Mutating a minibinder against a Pleurotus ostreatus DUF6593 protein

The target is a DUF6593 domain-containing protein from the oyster mushroom, Pleurotus ostreatus.

Target sequence: MDSTITLVNPSAPVTLVFTKDSTTNTGIALKGSESRIIYSVSSDALTCSKTTIADSAGTVAVINKRDILPSTISFPSRDGRGSMKLSKWLKEQKTSDGLPIMIIETTLGQFGWKYNTTRIALWPSGDESDGLPTACLQPATSESPMSLIIEPSGLTLANERAWMRDAKTRAFVEDVLVSALVIEHRLRVKERMYHAAADIPRGSFFNPMATAT

Its binding site combines two loops with a helical stretch. The binder is a helical miniprotein of 94 residues.

Starting binder sequence: GLEEIFKLFLKVFKRYNPAVRYAIYNLLQLFMEKGQSTDDFIQYLKDLASDIKDHIEELEKKGKEKYKKEIKFYKQSKKDIEDFIKYIKENLPQ

On the target, one loop presents Ala45 through Cys48, and the other presents the charged Arg66 and Asp67 beside the nonpolar Ile68, Leu69 and Pro70. The helical part of the site spans His185 to Ala197. The structures and binding effects described here, however plausible, are computed predictions, not measurements. Each trial mutates the running best, which at first is the starting design.

Trial 1. Should Ala19 to Gly and Tyr25 to Gly go into an affinity-maturation round?

Prediction: They are optional; binding seems unaffected. Both sit in the binder's second helix. Position 19 only grazes target Ile68 with either residue. Binder Tyr25 lies against target Arg192, Met193 and Ala196 and hydrogen-bonds to the backbone of the first two, whereas Gly25 just brushes Met193. The binder also shifts on the target, and the contacts do not explain why the loss costs so little. The starting design stays.

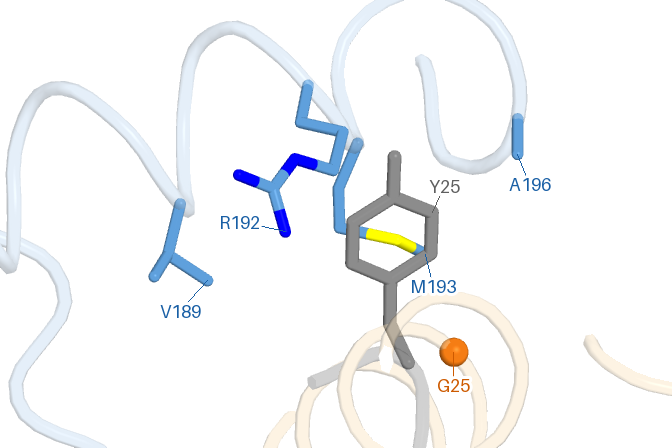
Tyr25 to Gly near target Arg192, Met193 and Ala196, with the old side chain gray, the new residue orange and target residues blue. The close-ups each come from a single predicted structure, whose polar contacts are dashed; some don't hold up in repeat predictions, and the text doesn't count them.

Trial 2. Would the variant with Lys34 to Arg and Ile81 to Gln bind less well than the running best?

Prediction: No, about as well. In the second helix, Arg34 keeps the positive charge and reaches target Leu46 as well as Ala45. In the fourth, polar Gln81 nearly loses the contact that isoleucine makes with target Ile68. Binder Phe9 and Tyr22 pick up target Met193 and Lys190, respectively. Gains and losses may cancel, and neither mutation is kept.

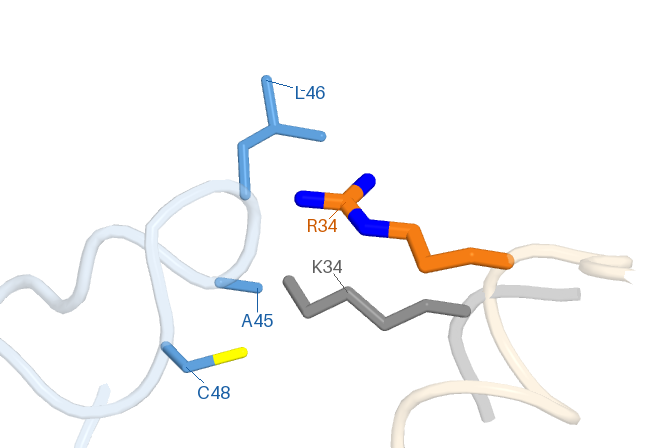
Lys34 to Arg beside target Ala45, Leu46 and Cys48.

Trial 3. How is binding affected by Tyr25 to Phe together with Leu30 to Gln?

Prediction: Positively. Without its hydroxyl, the ring at binder position 25 loses its hydrogen bonds but still rests on target Arg192, Met193 and Ala196. Further along the helix, Gln30 touches target Thr47, where leucine touches Cys48 too. An amide may suit the polar threonine and nearby loop backbone, but neither mutation is tested alone, so the credit cannot be divided. Both enter the running best.

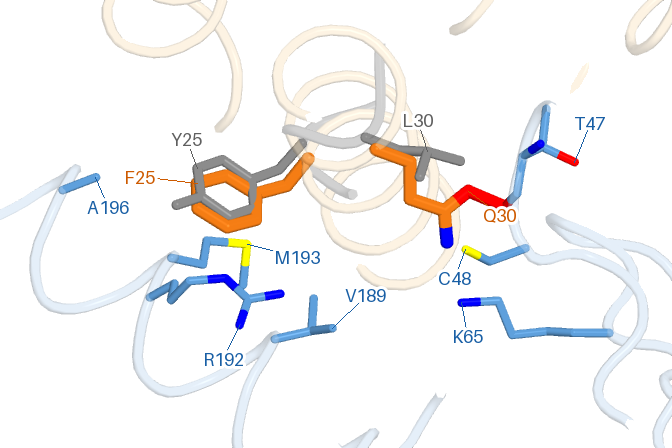
Tyr25 to Phe and Leu30 to Gln with target Thr47, Cys48, Arg192, Met193 and Ala196.

Trial 4. Does the Lys34 to Trp variant bind more tightly than the running best?

Prediction: No; binding is expected to be weaker. In the running best, binder Lys34 hydrogen-bonds to the backbone of target Asp44 and Ala45 and lies along Ala45 and Leu46. Tryptophan touches target Asn25, Ser43 and Ala45 but makes neither bond. A flexible, positive side chain probably serves these backbone carbonyls better, consistent with the tolerance of arginine earlier. Lys34 stays.

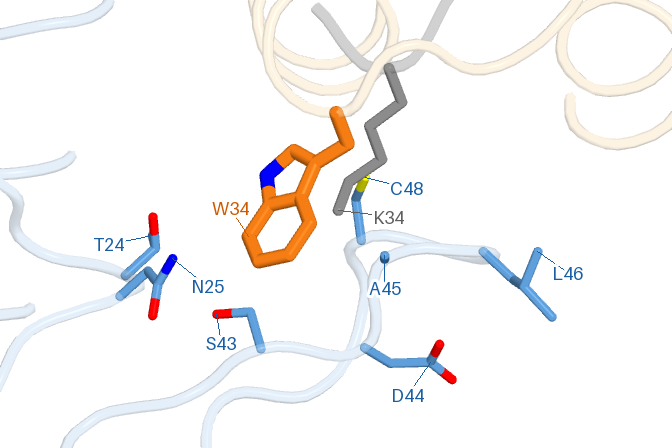
Lys34 to Trp among target Asn25, Ser43, Asp44, Ala45 and Leu46.

Trial 5. Is the Val20 to Trp variant worth ordering: does it bind better or worse than the running best?

Prediction: Worse; modelled binding drops. Early in the second helix, Val20 skims target Ile68. Tryptophan makes fuller contact, but binder Ile52 loses its own contact with Ile68. The large ring may simply displace a well-fitted neighbour, and valine is retained.

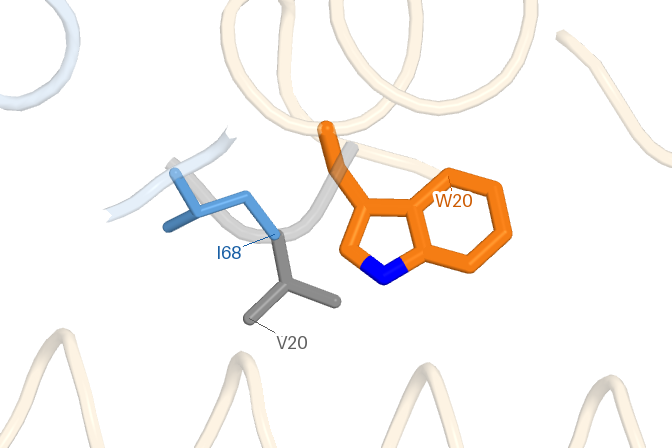
Val20 to Trp next to target Ile68.

Trial 6. Would Ala23 to Gly with Phe25 to Asn compromise the binder's hold on the target?

Prediction: Yes, it likely would. Gly23 lacks the methyl group that meets target Asp67 and Ile68, and Asn25 keeps target Met193 but gives up Arg192 and Ala196. Binder Ile52, Phe73 and Tyr74 also come away from Ile68, although Lys34 gains target Cys48. Lost nonpolar surface or a helix loosened by glycine could be responsible. Neither mutation is carried forward.

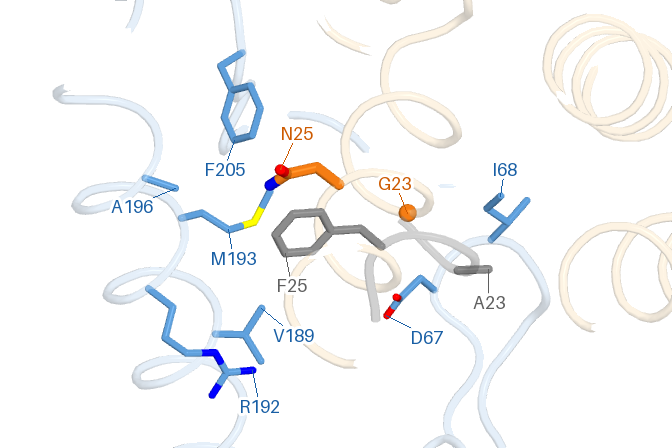
Ala23 to Gly and Phe25 to Asn with target Asp67, Ile68, Arg192, Met193 and Ala196.

Trial 7. Does Tyr44 to Leu belong in an affinity-maturation round?

Prediction: No; it seems to undermine binding. From the third helix, Tyr44 leans on target Thr47 and hydrogen-bonds to Asp67. Leucine preserves the Thr47 contact but has no polar group to offer the carboxylate, which probably outweighs a new contact between binder Phe13 and target Ile200. Tyr44 remains.

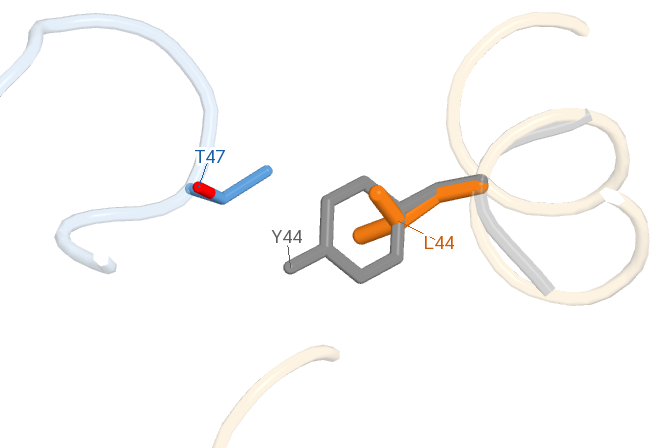
Tyr44 to Leu beside target Thr47, with the old binder laid onto the new pose.

Trial 8. Would the Phe25 to Trp variant bind less well than the running best?

Prediction: Yes, less well. Both rings contact target Arg192, Met193 and Ala196, so the contacts do not explain the difference. The bulkier indole finds no new partner and may fit less comfortably. Phe25 is kept.

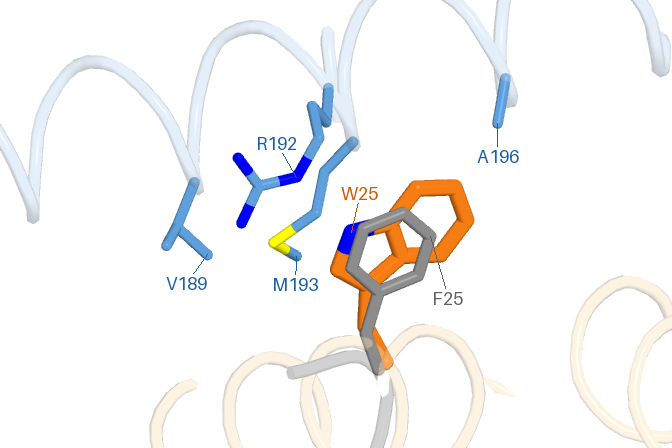
Phe25 to Trp against target Val189, Arg192, Met193 and Ala196.

Trial 9. How does Asn26 to Tyr affect binding?

Prediction: Positively, and by a large margin. In the middle of the second helix, Asn26 touches only target Val189. Tyrosine keeps that contact, adds target His185 and Thr47, and hydrogen-bonds to the Thr47 backbone. Its long, rigid side chain appears to bridge the target's helix and loop, burying a ring while satisfying a polar group. Binder Phe25 loses target Ala196, but this variant becomes the running best.

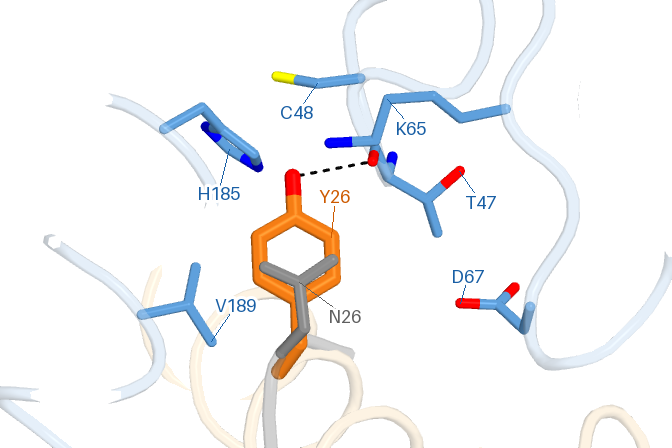
Asn26 to Tyr among target Thr47, His185 and Val189.

Trial 10. With Gln29 to Arg and Tyr44 to Arg, does the binder hold more tightly than the running best?

Prediction: No; computed binding is far weaker. Gln29, in the second helix, hydrogen-bonds to target Arg192, while Arg29 finds no lasting partner, perhaps because like charges repel. Arg44 forms a salt bridge with target Asp67 in place of tyrosine's hydrogen bond, but leaves Thr47. Binder Tyr26 also loses its bond and packing with Thr47, and binder Gln36 parts from target Leu46. The salt bridge apparently cannot repay the loss of that loop, and both mutations are dropped.

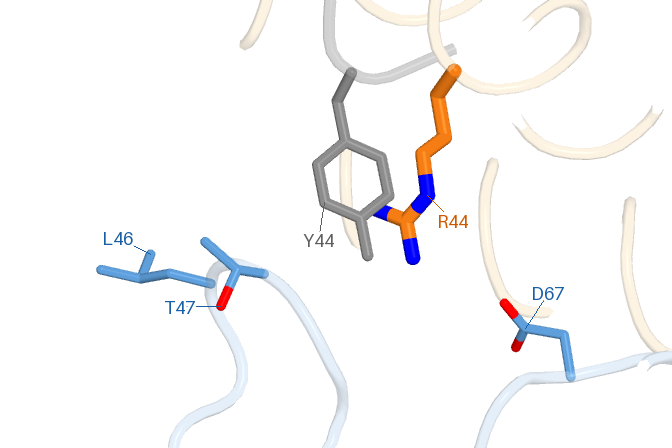
Tyr44 to Arg near target Leu46, Thr47 and Asp67.

Trial 11. If I order the Phe31 to Met variant, will it bind better or worse than the running best?

Prediction: Much worse; binding is expected to drop sharply. Phe31, in the second helix, covers target Leu46, whereas methionine makes no stable contact. Binder Tyr26 stops packing against target Thr47, Leu27 leaves target Asp67, and Asp51 loses its salt bridge to target Arg66, though Ala23 gains Asp67. The rigid ring may help seat both loops. Phe31 stays.

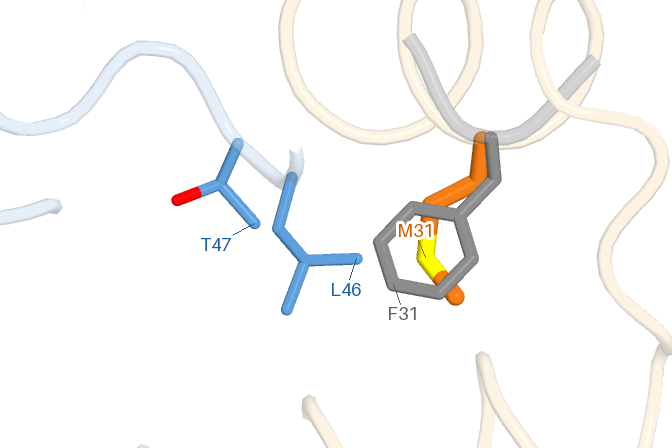
Phe31 to Met beside target Leu46 and Thr47.

Trial 12. Is Gln29 to Leu likely to loosen the binder's hold?

Prediction: Unlikely; the hold probably stays the same. Leucine lacks glutamine's amide, but hydrogen-bonds to target Arg192 through its backbone and settles against Met193 and Ala196. Binder Tyr22 trades target Arg186 for Met193, and Phe25 takes over target Ala196 and Ala197 from binder Leu10 and Phe13. Packing seems redistributed with no net gain, and the running best is unchanged.

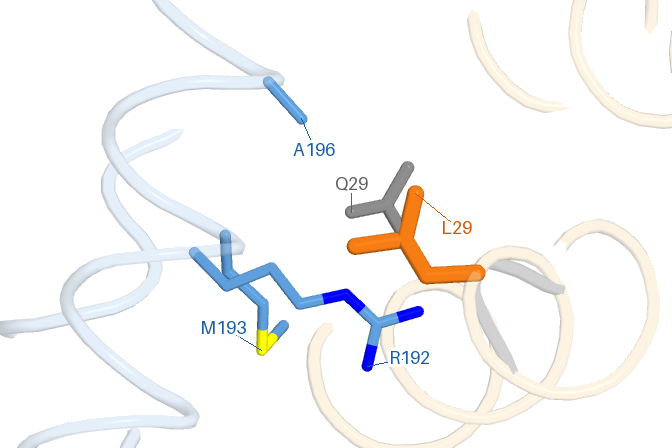
Gln29 to Leu with target Arg192, Met193 and Ala196, the old binder laid onto the new pose.

Trial 13. Should Ile81 to Leu be included in affinity maturation?

Prediction: It is optional; binding seems unaffected. In the running best, Ile81 hardly reaches target Ile68, and leucine makes firmer contact. Several binder side chains already surround Ile68, so another may add little. Ile81 is retained.

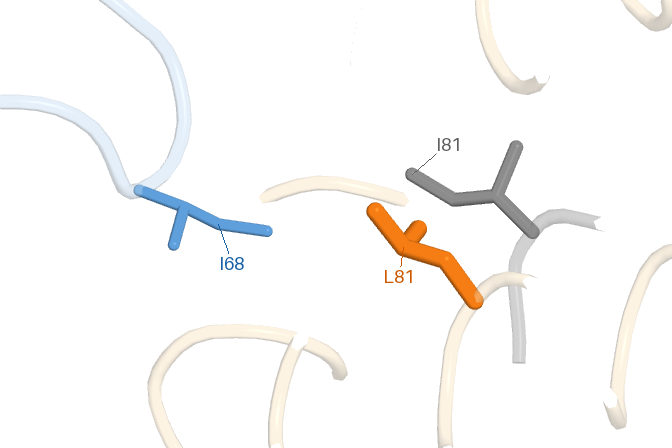
Ile81 to Leu next to target Ile68.

Trial 14. Would combining Pro18 to Tyr with Gln29 to Leu make the binder bind less well?

Prediction: No, it should bind about as well. Early in the second helix, Pro18 has no regular partner, while Tyr18 reaches target Ala210 and hydrogen-bonds to the backbone of Asn207. Leu29 again bonds to target Arg192 through its backbone and lies against Arg192, Met193 and Ala196. Binder Gln30 gains a bond to Arg192, but Leu10, Phe13 and Tyr22 lose the same contacts as with Leu29 alone. Since that variant is also neutral, Tyr18 seems to add little. Neither mutation is kept.

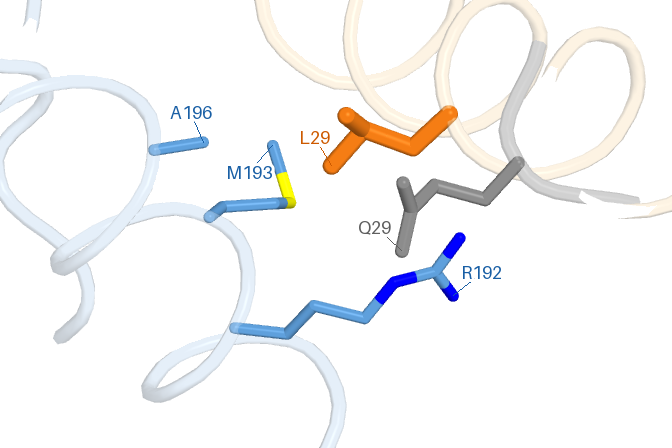
Gln29 to Leu against target Arg192, Met193 and Ala196.

Trial 15. What happens to binding with Tyr22 to Met and Met32 to Gly?

Prediction: It suffers greatly. In the second helix, Tyr22 spans target Arg186, Val189 and Lys190, while Met22 touches only Met193. Position 32 has no persistent target contact either way, though glycine could destabilize the helix. The binder shifts: Leu10 and Phe13 lose target Ala196 and Ala197, Phe25 exchanges target Arg192 for Ala196 and Phe205, and Phe6 meets target Ile200. Either mutation could be the cause, and both are discarded.

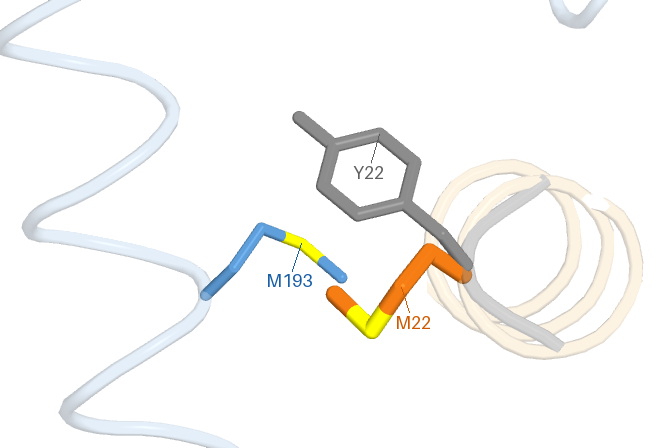
Tyr22 to Met near target Met193, with the old binder laid onto the new pose.

Trial 16. Does the Phe13 to Leu variant grip the target more tightly than the running best?

Prediction: No; modelled binding is far weaker. From the first helix, Phe13 rests on target Tyr194 and Ala197. Leucine loses both and only grazes Met193, suggesting that this spot calls for the reach and flat face of a ring. Phe13 stays.

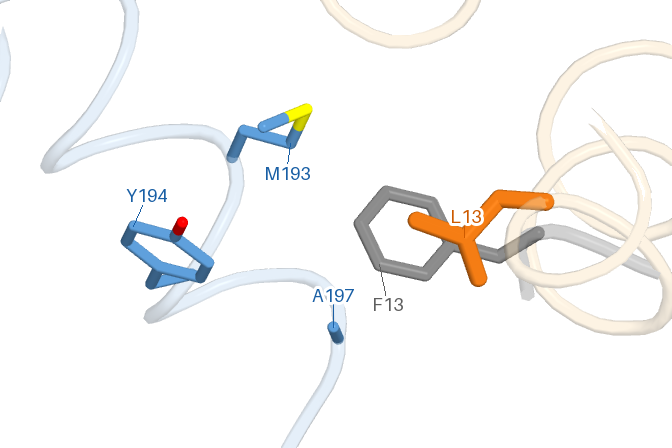
Phe13 to Leu with target Met193, Tyr194 and Ala197.

The overall best design comes from trial 9 and carries Tyr25 to Phe, Asn26 to Tyr and Leu30 to Gln. It is predicted to bind far better than the start, with a confidently modelled interface.

Final binder sequence: GLEEIFKLFLKVFKRYNPAVRYAIFYLLQQFMEKGQSTDDFIQYLKDLASDIKDHIEELEKKGKEKYKKEIKFYKQSKKDIEDFIKYIKENLPQ

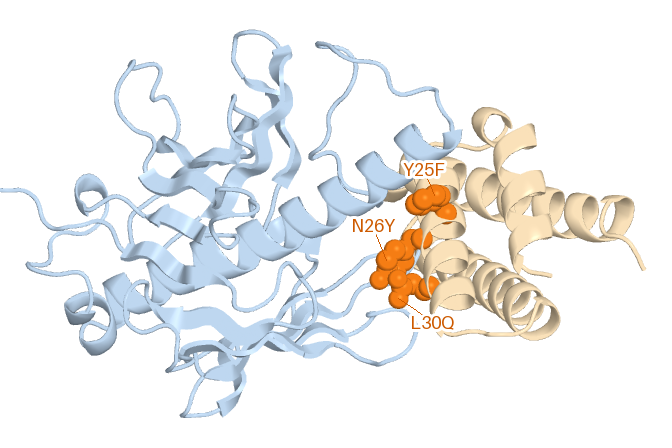
The final complex, with the target pale blue, the binder pale orange and the side chains that differ from the start as orange spheres.

What does this target want from a binder? The predictions favor well-placed aromatic rings: above all Tyr26 linking target Thr47 to His185 and Val189, along with Phe13 on target Tyr194 and Ala197, and Phe31 on target Leu46. They also favor hydrogen-bond donors facing the loops, with Tyr44 at target Asp67 and Lys34 at the backbone of target Ala45. Binder Tyr22, Ala23 and Gln30 are supported only by paired mutations. At position 25, phenylalanine is preferred to tryptophan, although an early glycine variant with a shifted pose is tolerated.

Binder positions 18, 29 and 81 appear more forgiving, though the variant pairing Arg29 with Arg44 fares very poorly. The predictions argue against tryptophan at 20, 25 or 34, against replacing the rings at 13, 31 or 44 with the nonaromatic side chains tried, and against disturbing the cluster of binder Ile52, Phe73 and Tyr74 around target Ile68. They favor a binder that holds both loops and the helix at once.